Q: The target is a DUF3726 domain-containing protein from Roseobacteraceae, possibly just one domain of it.

Target sequence: MTPQPNDPTQVGSEPPRDEGDGLRLSRPEIQALGTKAARGAGYAWGQAEEAGWAAGWLARAGLPGAAILLNVLKAQPLAPPAPASGHWKAKGPQCPLCTGLALQDHAGLPEGPGPSSVLVDSVIWPVFLMPFVARAAAALGAPLEMAWADVRVTLPADGAMPTLEDPASVRAPEQATVRITVPDPKEAVAPIAPAAKDNTGAGFEGVITLETWQKLDTLAMCTTVTSSIESRVRAGAQESDND

Starting minibinder: VFFFLFNGKSRLFRRIRRYIERAREHGDDEEAFRAIRDEAYAEVRSYFPGVDPEAFRRAFREAP

Where is the site?

A: It centres on two target stretches, R39 to E50 and L101 to L109, which mix charged and hydrophobic residues. The binder meets them mainly with helices 2 and 3. All structures and binding outcomes here are predictions, untested by experiment.

Q: Each step edits the binder's incumbent, the best design so far. What does K9->R/R22->H/Y47->H do?

A: Computed binding goes down. In helix 3, H47 trades tyrosine's hydrogen bond to target Q47 for one to D105. The pose shifts, and binder E43 loses its backbone hydrogen bond to Q47. H22 still touches target W45, while loop residue R9 finds no steady partner.

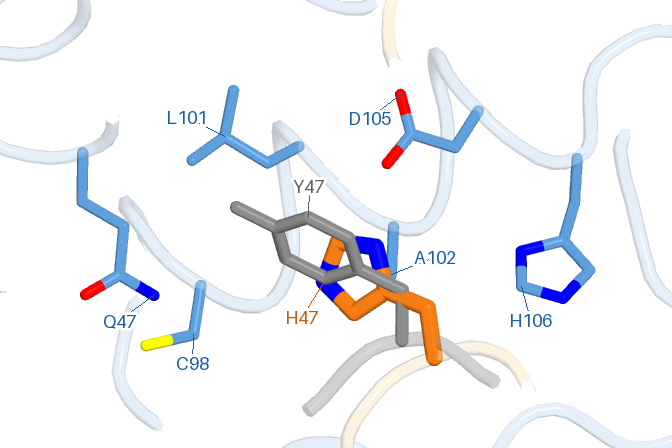
Y47->H near target Q47 and D105, with the old side chain gray, the new orange and target residues blue. Only one of the repeated predictions is pictured each time, with dashes for its possible hydrogen bonds; the text follows the consensus of the predictions, so the two can differ.

Q: And R18->H/Y47->E?

A: Computed binding goes down sharply, leaving no reliable pose. Binder R18, in helix 2, forms salt bridges with target E49 and E50, which a shorter, mostly neutral histidine probably cannot keep. E47 would also bring negative charge near target D105.

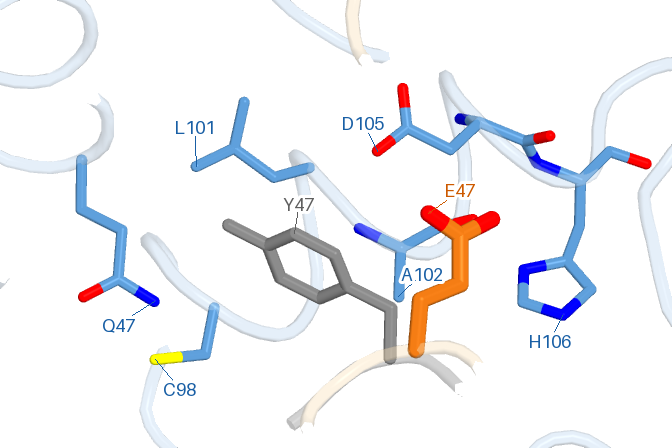
Y47->E overlaid on the incumbent's pose, near target L101 and D105.

Q: What about R11->L/E39->R/R57->K?

A: Computed binding drops steeply, and the placement is uncertain. Binder E39, in helix 3, pairs with target R39, so reversing its charge plausibly causes repulsion, though the other edits may contribute.

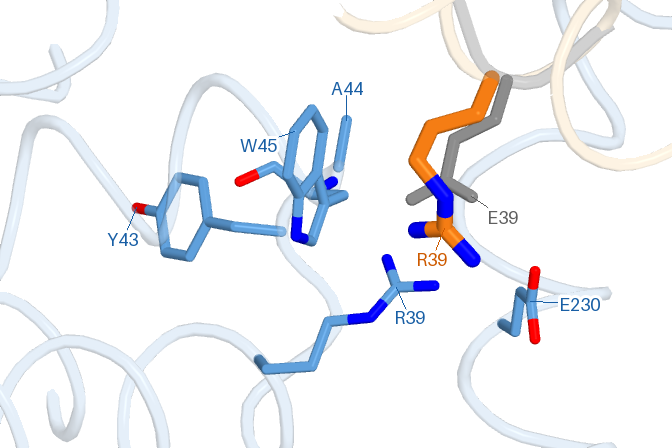
E39->R overlaid on the incumbent's pose, near target R39 and W45.

Q: Y19->W/E39->Q/Y47->H?

A: Computed binding goes far down, with no dependable pose. Binder Y19, in helix 2, lies against target W45 and G46 and hydrogen-bonds to the G46 backbone. Tryptophan may not fit there, and glutamine at 39 gives up the salt bridge.

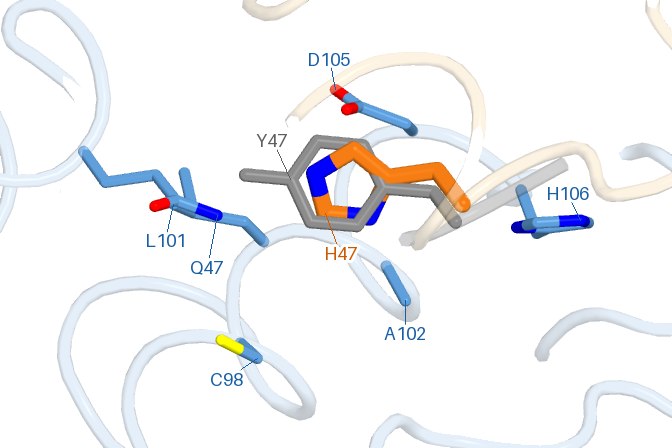
Y47->H overlaid on the incumbent's pose, near target Q47 and D105.

Q: How does F4->Q/Y19->H fare?

A: Computed binding falls heavily, and the pose is unresolved. Binder F4, in helix 1, offers target L109 a hydrophobic partner that glutamine would poorly replace. Histidine at 19 may be too short to reach the G46 backbone.

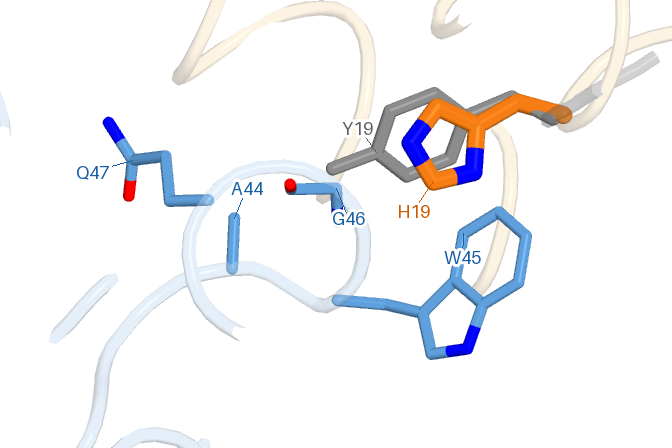
Y19->H overlaid on the incumbent's pose, near target W45 and G46.

Q: And D38->S/F48->W?

A: Computed binding goes down a long way, with no trustworthy pose. Binder D38 has no steady contact, whereas loop residue F48 nestles against target D105, H106 and L109. Crowding by the larger ring is one possible cause.

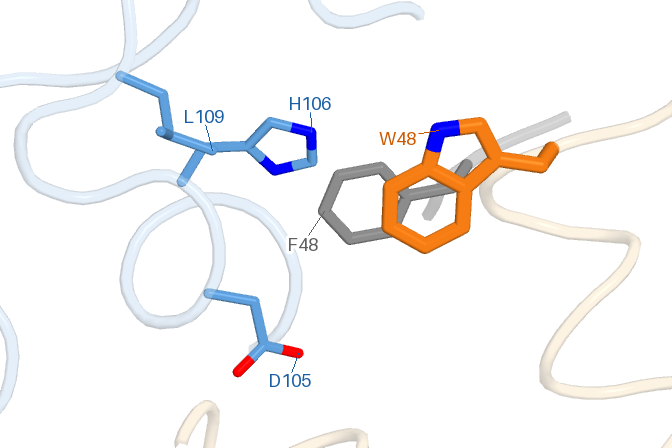
F48->W beside target D105, H106 and L109.

Q: What follows from L12->K/R57->N?

A: Computed binding plunges, and the binder has no clear placement. Its L12, in helix 2, rests on target D105. Lysine might seem to suit that acid, but the spot may need compact, nonpolar packing. Binder R57 makes no steady contact.

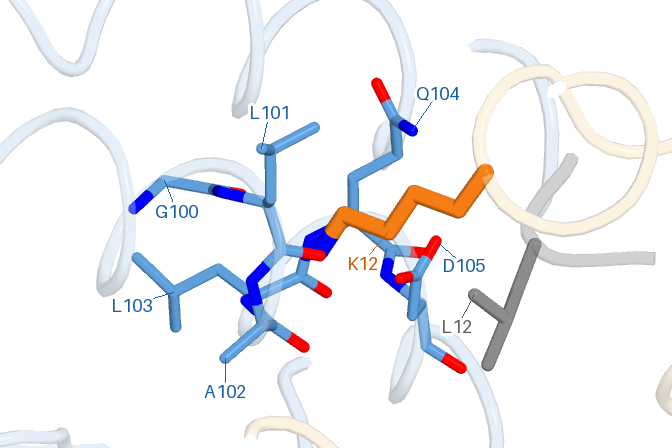
L12->K overlaid on the incumbent's pose, near target Q104 and D105.

Q: F4->E/R11->A/R57->K?

A: Computed binding goes down. E4 loses the contact with target L109. In helix 2, A11 still touches target Q104 and removes a positive charge beside R135. As the pose shifts, binder E43 and Y47 lose their hydrogen bonds to Q47, and Y47 bonds to D105 instead. The losses may outweigh any charge relief.

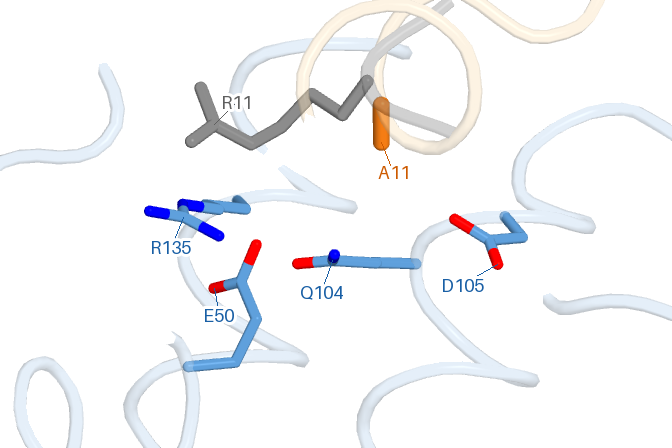
R11->A near target Q104 and R135.

Q: What about L12->N/D38->L?

A: Computed binding goes down sharply, without a credible pose. Another polar replacement for binder L12 fits a need for nonpolar packing on target D105, although leucine at 38 could also disturb helix 3.

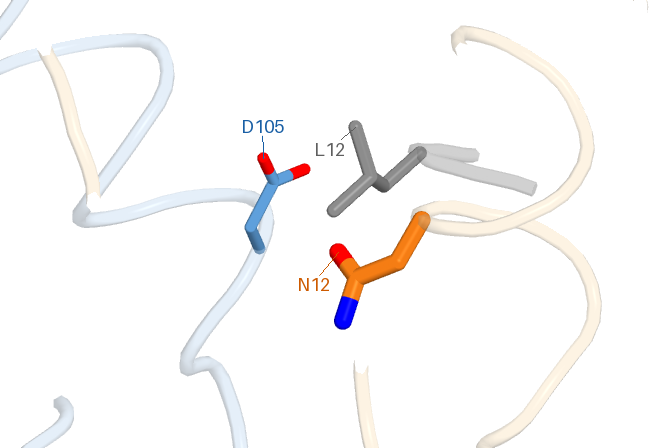
L12->N beside target D105.

Q: And R34->Y/E39->V/E43->K?

A: Computed binding takes a large fall, leaving the pose in doubt. All three lie in helix 3. Valine cannot pair with target R39, and lysine reverses the charge at 43, where glutamate touches target G46 and Q47.

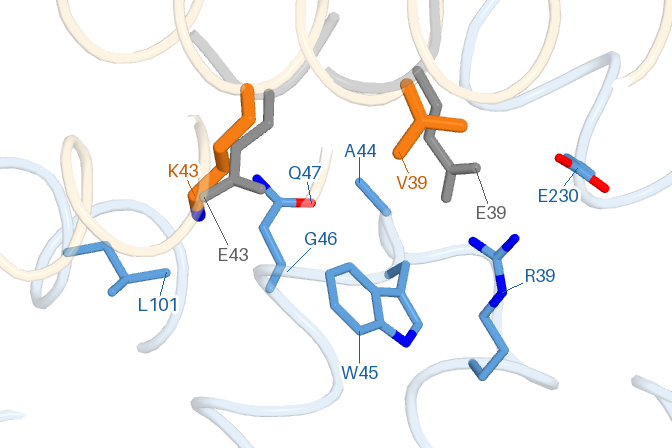
E39->V/E43->K overlaid on the incumbent's pose, near target R39, G46 and Q47.

Q: How about R15->H/R18->W/Y47->W?

A: Computed binding goes far down, and no reliable pose emerges. This removes the helix 2 arginines that bridge to target D105 (R15) and to E49 and E50 (R18). Lost charge pairing is a likely cause, perhaps alongside extra bulk at 47.

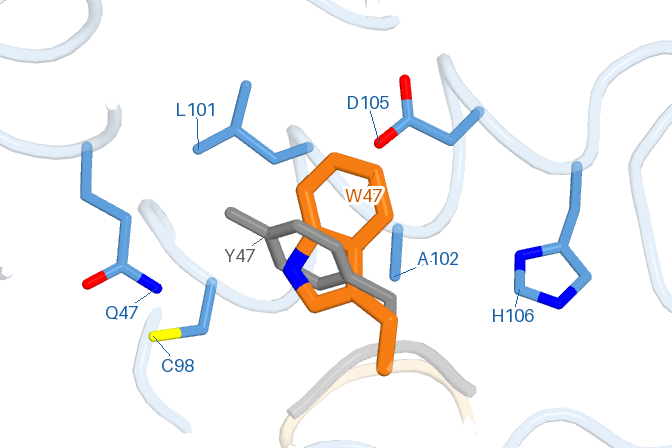
Y47->W overlaid on the incumbent's pose, near target L101, A102 and D105.

Q: E39->K/E43->Q/F48->M?

A: Computed binding drops steeply, with the placement unclear. Lysine would face target R39 with like charge, and methionine takes away the ring against H106 and L109. Their separate costs are unknown.

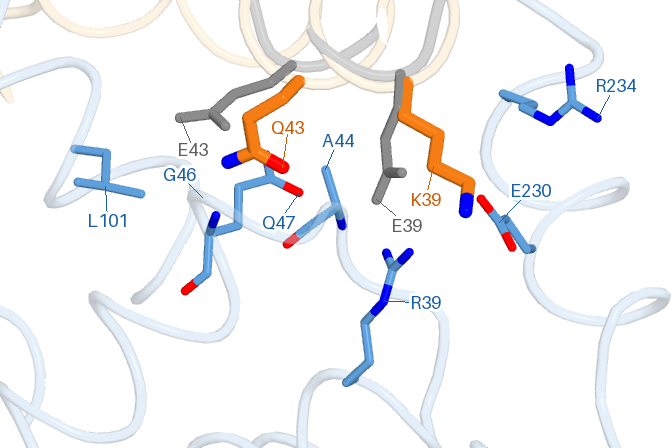
E39->K/E43->Q overlaid on the incumbent's pose, near target R39 and Q47.

Q: What does R14->D/E43->D/Y47->H do?

A: Computed binding goes up, making this the incumbent. H47 hydrogen-bonds to target D105, makes a backbone hydrogen bond with H106, and touches P83 and A102. The shorter D43 still touches Q47 but loses its hydrogen bond, and D14, in helix 2, has no steady partner. Since H47 also appears in losing designs, its benefit may depend on the accompanying edits.

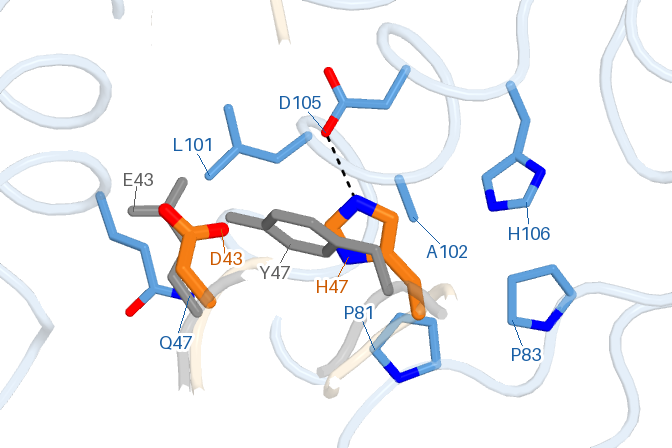
E43->D/Y47->H near target Q47, P83, D105 and H106.

Q: From there, K9->R/R22->H/P64->L?

A: Computed binding goes down. R9 now hydrogen-bonds to the target backbone at D105 and A107, and H22, in helix 2, adds a hydrogen bond to E49. The pose shifts and binder H47 leaves target P83, but the contacts do not clearly explain the decline.

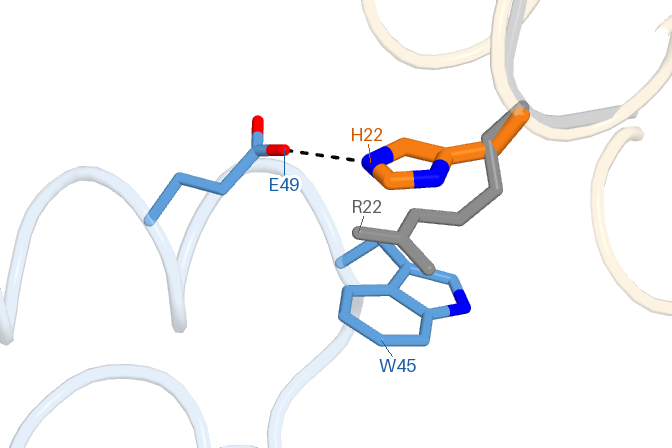
R22->H near target W45 and E49, with the old binder overlaid on the new pose.

Q: And K9->R/R11->A?

A: Computed binding goes up, and both edits join the incumbent. In a shifted pose, R9 hydrogen-bonds to the backbone of target A107 and leans on L109, where lysine had no steady contact. A11 keeps touching Q104 without placing like charge near R135. Both look helpful, but neither is tested alone.

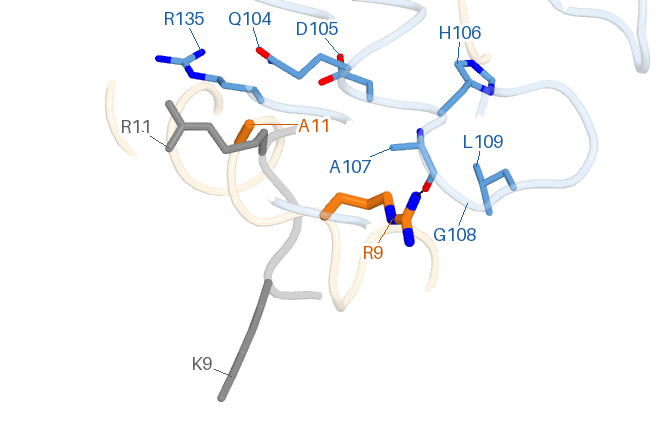
K9->R/R11->A near target Q104, A107, L109 and R135.

Q: What about V44->A/R58->Q?

A: Computed binding goes down. Neither position, in helices 3 and 4, touches the target steadily before or after. The pose shifts, but the contacts offer no explanation.

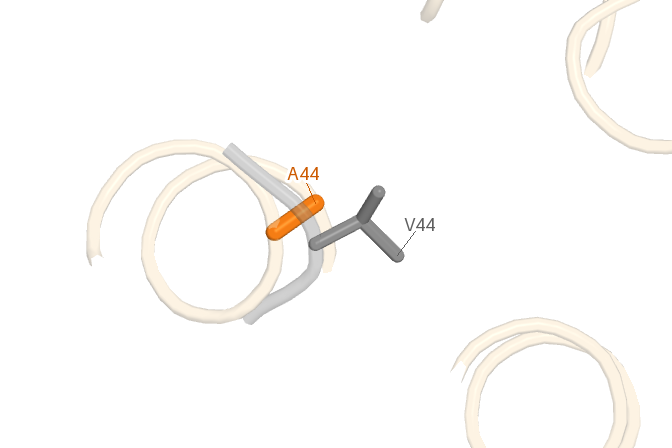
V44->A, with no target residue close enough to draw.

Q: R22->H/F56->L?

A: Computed binding goes down sharply. H22 stays on target W45 but loses the salt bridge that R22 now makes with E49, and binder Y19 loses contact with A44. Position 56, in helix 4, has no steady target contact, though shrinking it might unsettle the fold.

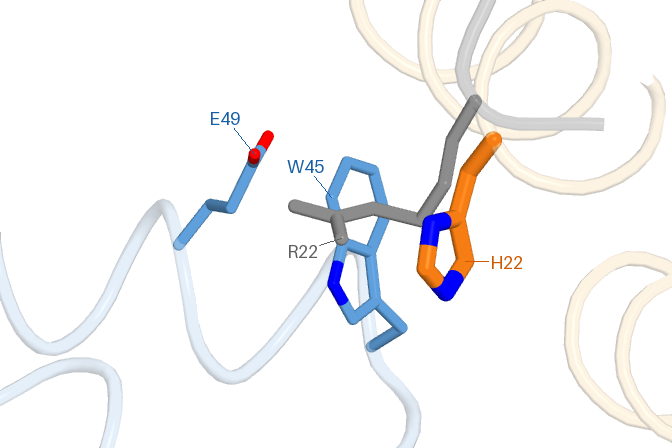
R22->H beside target W45 and E49.

Q: Which design is best overall?

A: The one carrying K9->R/R11->A/R14->D/E43->D/Y47->H. Its computed binding is far above the start's, and its interface is confidently predicted, including a salt bridge from binder R37 to target D241.

Its sequence: VFFFLFNGRSALFDRIRRYIERAREHGDDEEAFRAIRDEAYADVRSHFPGVDPEAFRRAFREAP

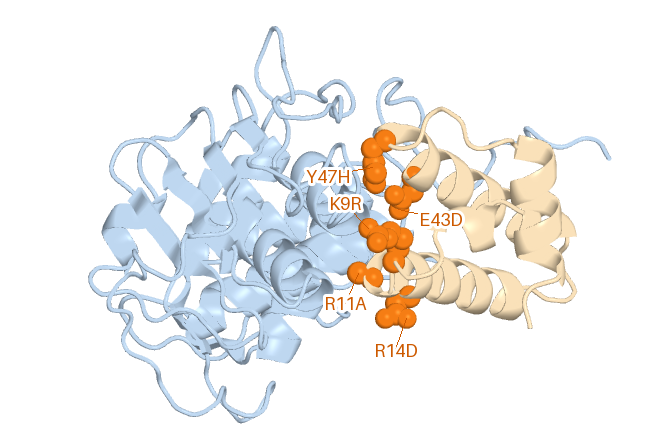
The final complex, with the target pale blue, the binder pale orange and side chains changed from the start as orange spheres.

Q: What does this target want from a binder?

A: With the caution that edits always come in groups, the predictions favor arginines at binder 15, 18 and 22 facing target D105, E50 and E49, and glutamate at 39 facing R39. They favor tyrosine at 19 against W45 and G46, leucine at 12 on D105, and phenylalanine at 48 against H106 and L109. Histidine at 47 suits D105 and H106 when combined with aspartates at 14 and 43, while arginine at 9, reaching the A107 backbone, pairs well with a small, neutral residue at 11.

They disfavor removing those salt bridges, positive charge near target R39, polar residues at binder 12, larger rings at 19, 47 or 48, and histidine at 22. Even positions away from the interface cannot be assumed free to change.